A protein surface built from strands and loops poses a mixed chemical problem: a binder must cover greasy side chains without stranding the charges and backbone groups among them, which lose their water when buried. The target here is an S4-like RNA-binding protein from Mycoplasmatota, possibly one domain of it, and the binder is a nanobody. All structures and outcomes below come from computation, not experiment.

Target sequence: MNNEIFLKDEYITIGQLLKKIGLIDTGGQAKAYLISTKILINDKKPKGRSAKVKIGDIVWVNNKVFVIKKLENQYEK

Starting nanobody: QLQLVESGGGLVQAGGSMRLSCAASRNIENYPVGWHRQAPGKQRELVAKIVVSNTTYADSVKGRFTISRDNTKNTVYLQMNSLKVEDTAVYYCAAWTPLEKGPYWGQGTQVTVSS

Here is the predicted structure of the unmutated complex.
Amino acid sequence: MNNEIFLKDEYITIGQLLKKIGLIDTGGQAKAYLISTKILINDKKPKGRSAKVKIGDIVWVNNKVFVIKKLENQYEK
Amino acid sequence: QLQLVESGGGLVQAGGSMRLSCAASRNIENYPVGWHRQAPGKQRELVAKIVVSNTTYADSVKGRFTISRDNTKNTVYLQMNSLKVEDTAVYYCAAWTPLEKGPYWGQGTQVTVSS
Repeated sequence: MNNEIFLKDEYITIGQLLKKIGLIDTGGQAKAYLISTKILINDKKPKGRSAKVKIGDIVWVNNKVFVIKKLENQYEK
Repeated sequence: QLQLVESGGGLVQAGGSMRLSCAASRNIENYPVGWHRQAPGKQRELVAKIVVSNTTYADSVKGRFTISRDNTKNTVYLQMNSLKVEDTAVYYCAAWTPLEKGPYWGQGTQVTVSS
């Protein structure tokens, strides 16, 4: 399992992150998912799907941990 | 029932180096792992932590200690360089997640730095 998430930009929302890693299919599913699943950003529960996830953040989804990294080769292909 | 076993401790001269190992009984890639130490008469303190590939260090060891992990061996390491007498302690590894009660601890390994 890949526990590293690479971002092109400085941040994304937690809703966008959940979609990016395939845990939800649409942004509309994010609210229900956040209610039904233990999610932490740097040890804090996100207030809603628009909570920011930044480079260097640590994100928990249940018992799985993810670290957020900058995509180094964003200028290629 | 995650089990952790530390090894690699012993006696070393000040200025020397030593590598500690923390072998886990199963895969720990989703566990933050920390090295803690307890010197005589002092409280146990966190000296290094690794979460996936992210590392953090206590100020007293920055630049001298390096934590690393090898998930294929279920092992976390502490490379200790430029050792000082003040680094003398029992070193423990611990693994934890927010979903589980309390950290899992190893039994500890003694590190003694002589002047």

Numbering runs sequentially along each chain, not by an antibody scheme. Swapped residues belong to the binder, and the partners they touch belong to the target. Each mutant is made from and compared with the reference, the best design so far.

Val52, in CDR2, rests against the target's Asn3, Val65 and Val67. Is the nanobody predicted to bind better with Val52Glu?

Result: No, far worse. No reliable pose emerges, probably because a carboxylate is costly to bury against the valines.

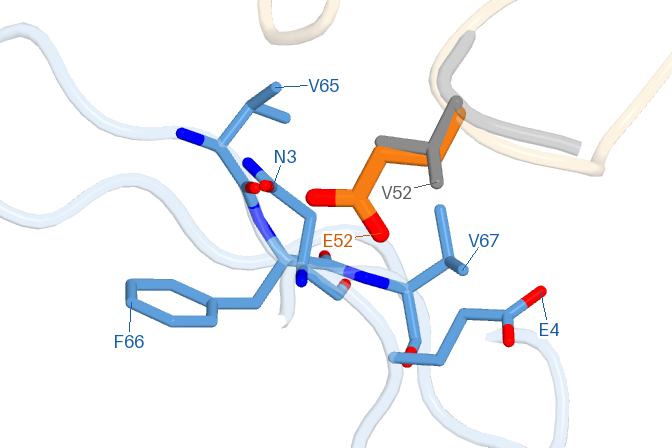
Val52Glu overlaid on the reference pose near Asn3, Val65 and Val67, with the old side chain gray, the new one orange and target residues blue. Each close-up shows one of several predicted models, with close polar atoms joined by dashes; the text goes by what most predictions agree on, which may be fewer bonds.

Asn30, in CDR1, touches Lys64 and hydrogen-bonds to Asn3 and the Val65 backbone. If built, would the Asn30Asp mutant beat the reference?

Result: Probably not; it is predicted to fall short. Asp30 keeps the Asn3 bond and gains a salt bridge to Lys64, but loses the backbone bond, which may matter more.

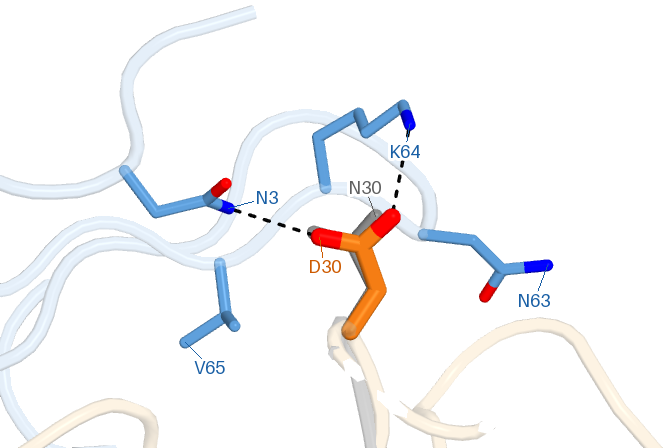
Asn30Asp beside target Asn3, Lys64 and Val65.

Glu29 grazes Met1, Asn3 and Val65, while Asn54 lies against Val67. Does a mutant with Glu29Gly and Asn54Gly outperform the reference?

Result: No, it is predicted to underperform badly, with no dependable pose. The glycines may loosen CDR1 and CDR2, though their effects cannot be separated.

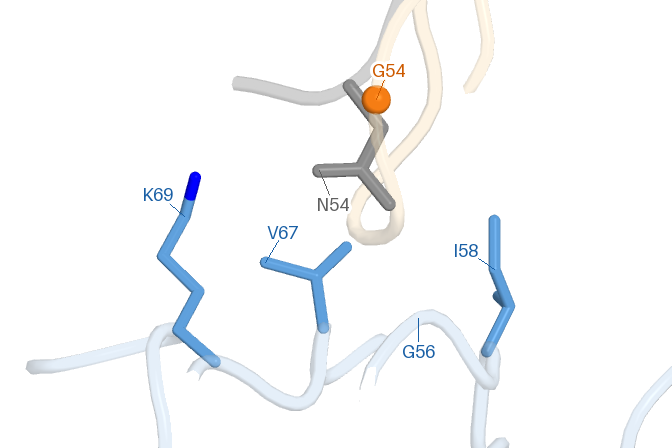
Asn54Gly overlaid on the reference pose near target Ile58, Val67 and Lys69.

Ser53 hydrogen-bonds to Glu4 and Lys69, as Asn30 does to Asn3 and the Val65 backbone. What outcome is expected from Asn30Tyr with Ser53Asp?

Result: Binding is likely much impaired. The nanobody cannot be placed with confidence. The ring may disrupt the bonds at position 30, or the target's Glu4 may repel the new acid.

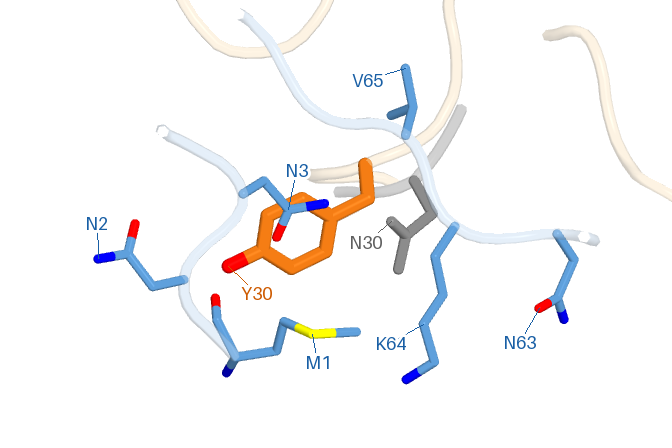
Asn30Tyr overlaid on the reference pose near target Asn3, Lys64 and Val65.

Pro32, in CDR1, sits against Trp60. Which is predicted to bind more tightly, the Pro32Leu mutant or the reference?

Result: The mutant, which becomes the reference. Leu32 still meets Trp60, while the binder's Val51 gains contact with Val65 and its Thr97 leaves Trp60. Replacing rigid proline may let the loops settle differently.

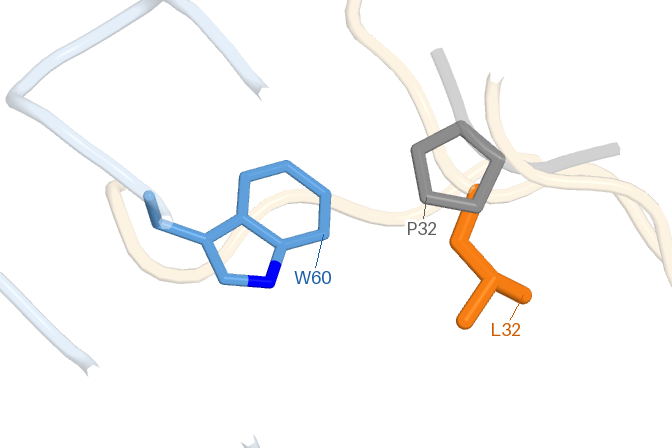
Pro32Leu beside target Trp60.

Val51, in CDR2, nestles against Ile58 and Val65. Is predicted binding better with Val51Tyr?

Result: No, far worse. No trustworthy pose is found, suggesting that this hydrophobic spot lacks room for a ring.

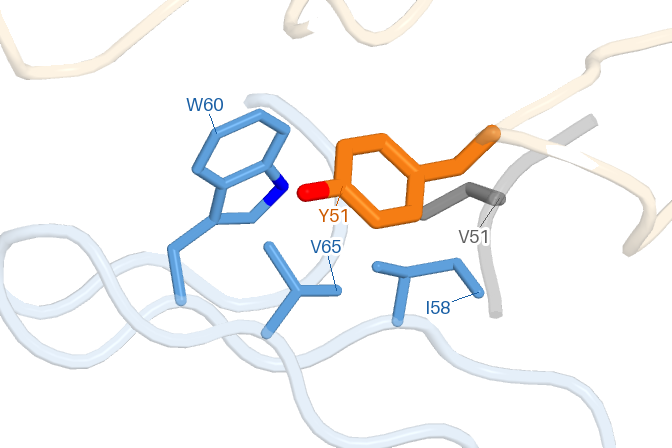
Val51Tyr among target Ile58, Trp60 and Val65.

Glu29 brushes Asn3 and Val65, and Leu99, in CDR3, touches Lys38, Asn62 and Asn63. Would a mutant with Glu29Ile and Leu99Phe beat the reference?

Result: Most likely, yes; predicted binding improves, and both swaps carry forward. Ile29 stays peripheral, while Phe99 spreads across Lys38, Ile39, Leu40, Trp60 and Asn62. The ring's reach onto hydrophobic surface is a plausible cause, although neither swap is tested alone.

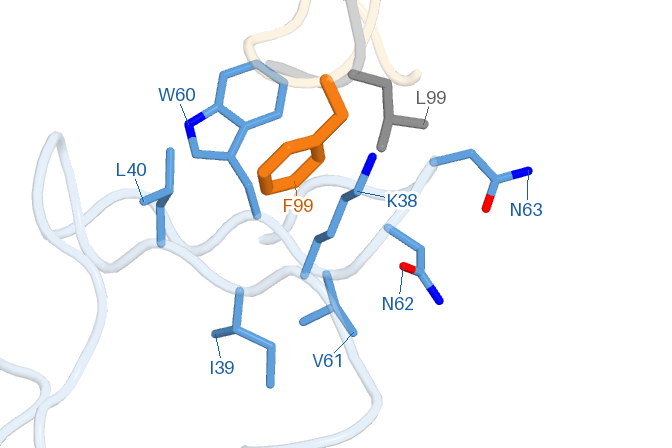
Leu99Phe with target Lys38, Ile39, Leu40, Trp60 and Asn62.

Asn30 now lies along Asn63 and Lys64, still bonded to Asn3 and the Val65 backbone. Does the Asn30Trp mutant outperform the reference?

Result: No, its modelled binding is far weaker. Trp30 touches the same residues but makes neither hydrogen bond, so bulk appears to be a poor substitute for polar pairing here.

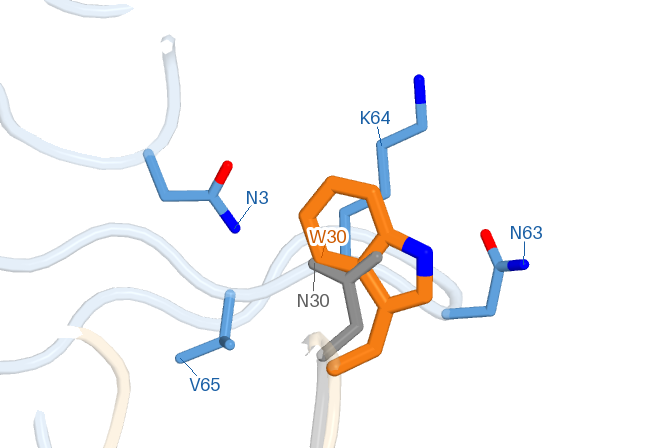
Asn30Trp beside target Asn3, Asn63, Lys64 and Val65.

Next to the hydrogen-bonding Asn30, the binder's Tyr31 only skims Trp60. What is the expected outcome of Asn30Gln with Tyr31Phe?

Result: Binding is likely comparable, and the reference stays. Gln30 keeps the bonds to Asn3 and the Val65 backbone, and Phe31 remains marginal. A longer amide can apparently do the same job.

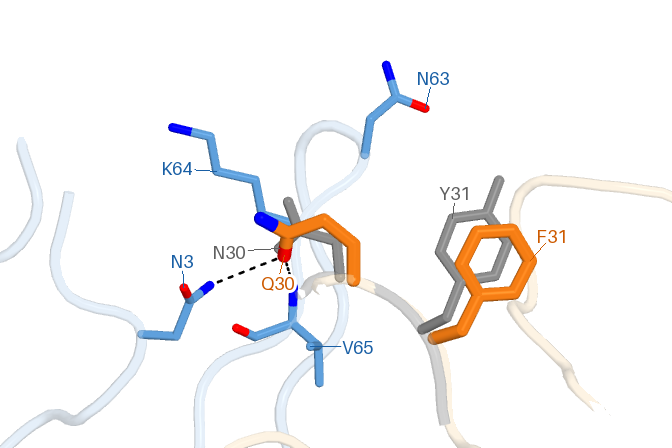
Asn30Gln and Tyr31Phe with target Asn3, Lys64 and Val65.

Val52 currently contacts Asn3 and Val67. Which is predicted to bind more tightly, the Val52Asp mutant or the reference?

Result: The reference, by a wide margin. Like glutamate, aspartate yields no convincing pose, which points to charge rather than length as the trouble.

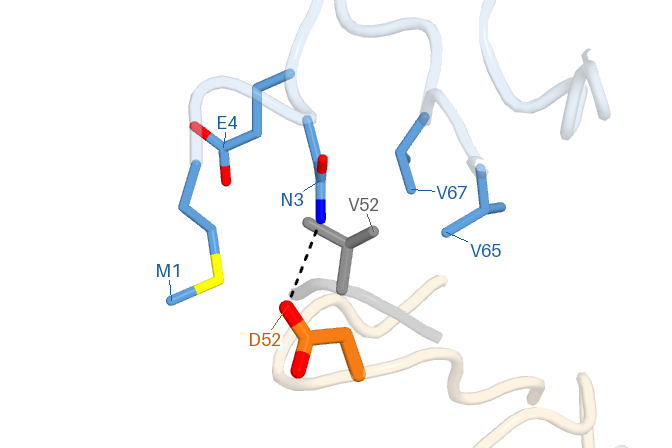
Val52Asp near target Asn3, Glu4, Val65 and Val67.

Tyr31 hardly reaches Trp60, whereas Leu32 leans on it. Is predicted binding better with Tyr31Arg and Leu32Tyr?

Result: No, about the same, so neither is kept. Arg31 stays marginal. Tyr32 touches Trp60 and hydrogen-bonds to Asp43, but the binder's Trp96 loses its Trp60 contact, so gains and losses may cancel.

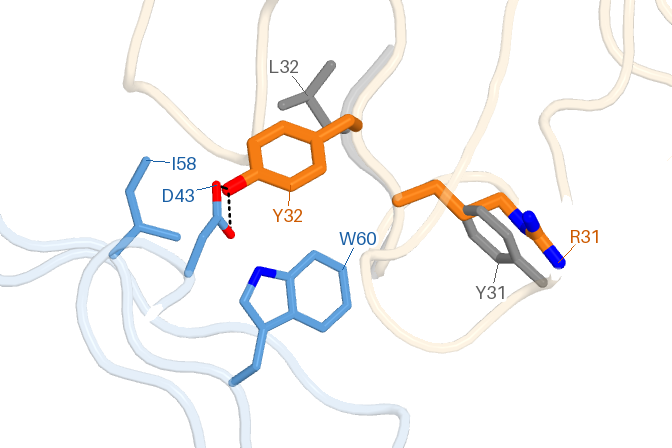
Tyr31Arg and Leu32Tyr with target Asp43, Ile58 and Trp60.

Thr97, in CDR3, is back against Trp60 in the current reference. If built, would the Thr97His mutant beat that design?

Result: Most likely, yes; it is computed to bind better and becomes the reference. His97 touches Trp60 and Asn63 and hydrogen-bonds to the backbone of Asn62 and Asn63, while the binder's Leu32 eases off Trp60. Imidazole probably suits this spot because it offers both a flat face and polar nitrogens.

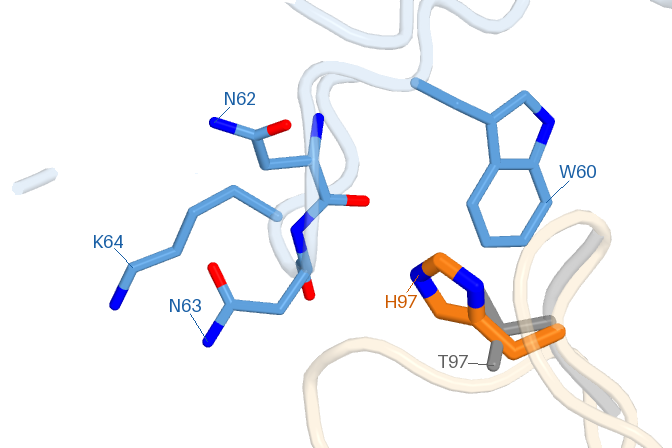
Thr97His beside target Trp60, Asn62 and Asn63.

Ile29 now touches Asn3, and Phe99 covers the patch around Leu40 and Trp60. Does a mutant with Ile29Tyr and Phe99Asp outperform the reference?

Result: No, it is predicted to underperform severely. Tyr29 scarcely meets Asn3, and Asp99 trades the patch for a salt bridge to Lys38. The binder also loses Asn30's hydrogen bonds and His97's bond to Asn62, so the damage may have several sources.

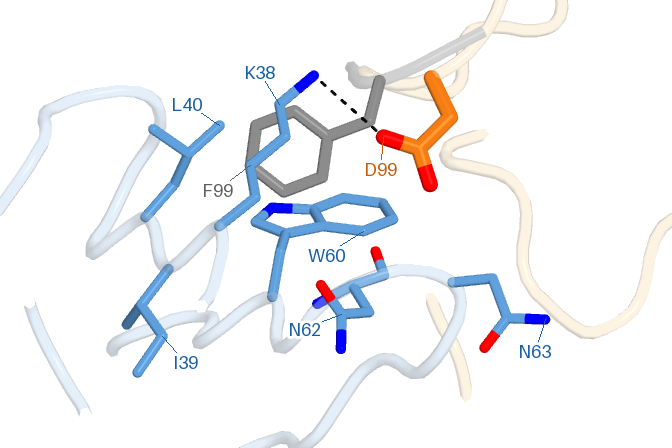
Phe99Asp with target Lys38, Leu40 and Trp60.

Val51 still sits on Ile58 and Val65. What outcome is expected from Val51Met?

Result: Binding is likely impaired. Met51 keeps both partners and adds Trp60, so the contacts do not explain the drop. As with tyrosine, size may be the difficulty.

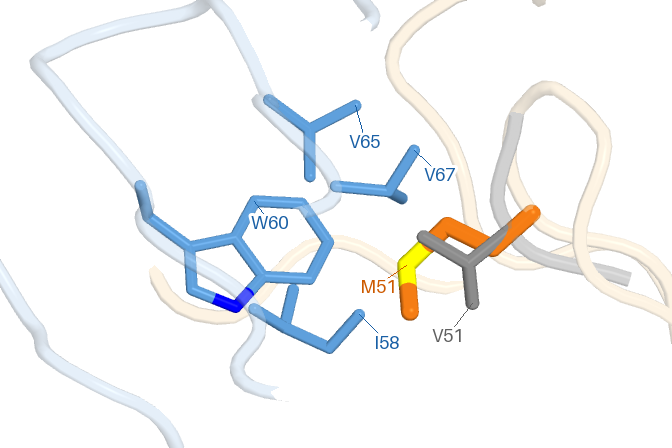
Val51Met among target Ile58, Trp60 and Val65.

Leu32 now only grazes Trp60, while Val51 covers Ile58 and Val65. Which is predicted to bind more tightly, a mutant with Leu32Lys and Val51Ala or the reference?

Result: The reference, by far. The mutant has no reliable pose. Alanine may leave a gap, or lysine may bring charge too near hydrophobic surface.

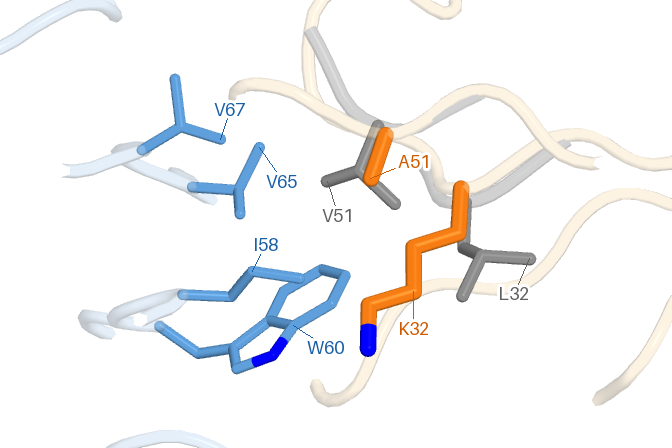
Leu32Lys and Val51Ala overlaid on the reference pose near target Ile58, Trp60 and Val65.

Asn30 bonds to Asn3 and the Val65 backbone, and Phe99 spans Lys38, Ile39, Leu40, Trp60 and Asn62. Is predicted binding better with Asn30Asp and Phe99Thr?

Result: No, far worse. Asp30 preserves the old contacts, but Thr99 reaches only Asn62, and the binder's His97 loses its bond to that residue's backbone. The missing ring seems the likelier cause.

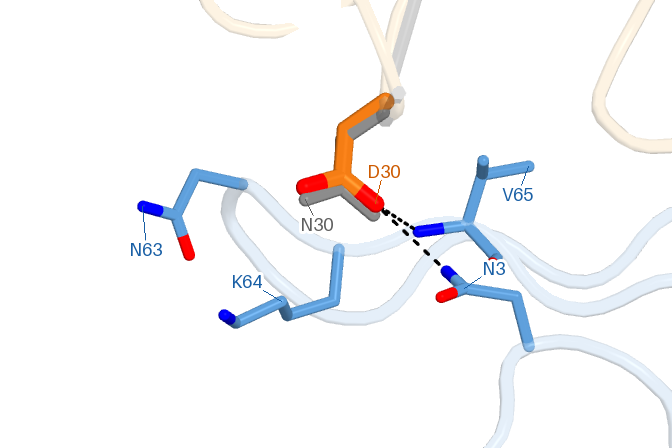
Asn30Asp near target Asn3, Asn63, Lys64 and Val65.

Asn54 touches Val67 and hydrogen-bonds to Lys69, while Pro98 rests on Leu40 and Trp60. Would a mutant with Asn54Tyr and Pro98Val beat the reference?

Result: Probably not; it is expected to fall short. Tyr54 touches Gly56, Val67 and Lys69, exchanging the Lys69 bond for one to the Ile68 backbone. Val98 keeps proline's partners. Either the exchanged bond or a less rigid CDR3 could be responsible.

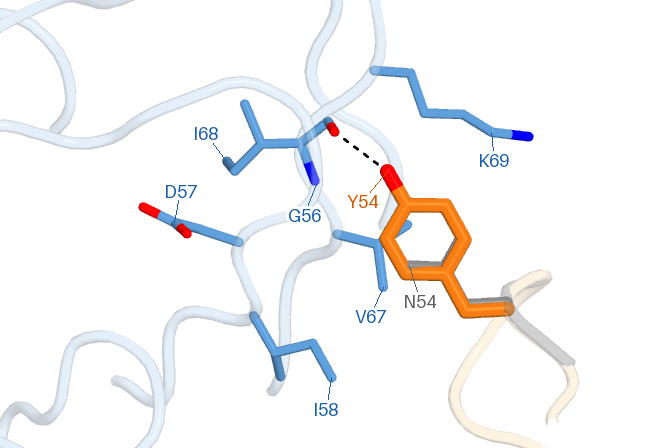
Asn54Tyr with target Gly56, Val67, Ile68 and Lys69.

Ser53 hydrogen-bonds to Glu4 and Lys69. Does the Ser53Gly mutant outperform the reference?

Result: No, they are predicted to perform alike, and serine stays. Gly53 makes no lasting contact, and the binder's Asn54 loses its Lys69 bond. Water may serve these charged target residues about equally well.

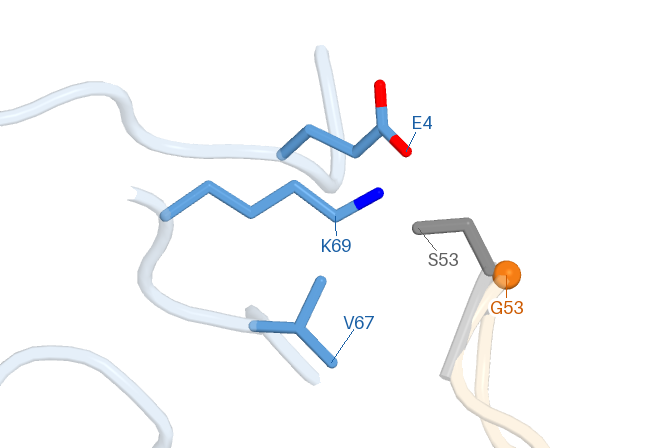
Ser53Gly near target Glu4, Val67 and Lys69.

Asn30 lies against Asn63, Lys64 and Val65, bonded to Asn3 and the Val65 backbone. What is expected from Asn30Asp alone in this reference?

Result: Binding is likely comparable, and asparagine stays. Asp30 adds a salt bridge to Lys64 and keeps the backbone bond, which may be why the earlier penalty for this swap disappears. This also implicates Phe99Thr in the large loss when the two are paired.

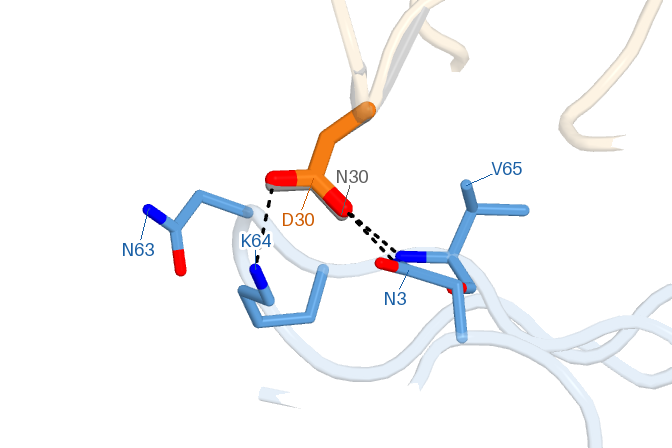
Asn30Asp with target Asn3, Asn63, Lys64 and Val65.

The best design overall carries Glu29Ile, Pro32Leu, Thr97His and Leu99Phe. It is predicted to bind far better than the start, and its interface is modelled with confidence.

Final nanobody: QLQLVESGGGLVQAGGSMRLSCAASRNIINYLVGWHRQAPGKQRELVAKIVVSNTTYADSVKGRFTISRDNTKNTVYLQMNSLKVEDTAVYYCAAWHPFEKGPYWGQGTQVTVSS

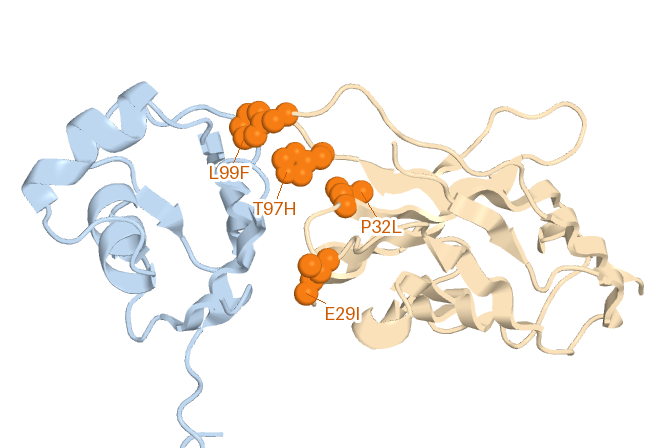
The final complex, with the target pale blue, the binder pale orange and side chains that differ from the start as orange spheres.

The predictions favor a binder whose CDR3 covers the target's Trp60 and Leu40, here through Trp96, His97, Pro98 and Phe99. Position 99 does best with an aromatic ring, and histidine at 97 adds bonds to the target's loop backbone. In CDR2, the favored residues at 51 and 52 are compact valines, facing the target's Ile58, Val65 and Val67. In CDR1, leucine is preferred to proline at 32, and position 30 calls for a modest polar side chain that bonds to both Asn3 and the Val65 backbone. Binder positions 31 and 53 appear more forgiving.

The predictions argue against acids at 52, larger side chains at 51, aromatic rings at 30 and small polar residues at 99. They also give no reason to trade a backbone hydrogen bond or hydrophobic cover for a salt bridge to one of the target's lysines.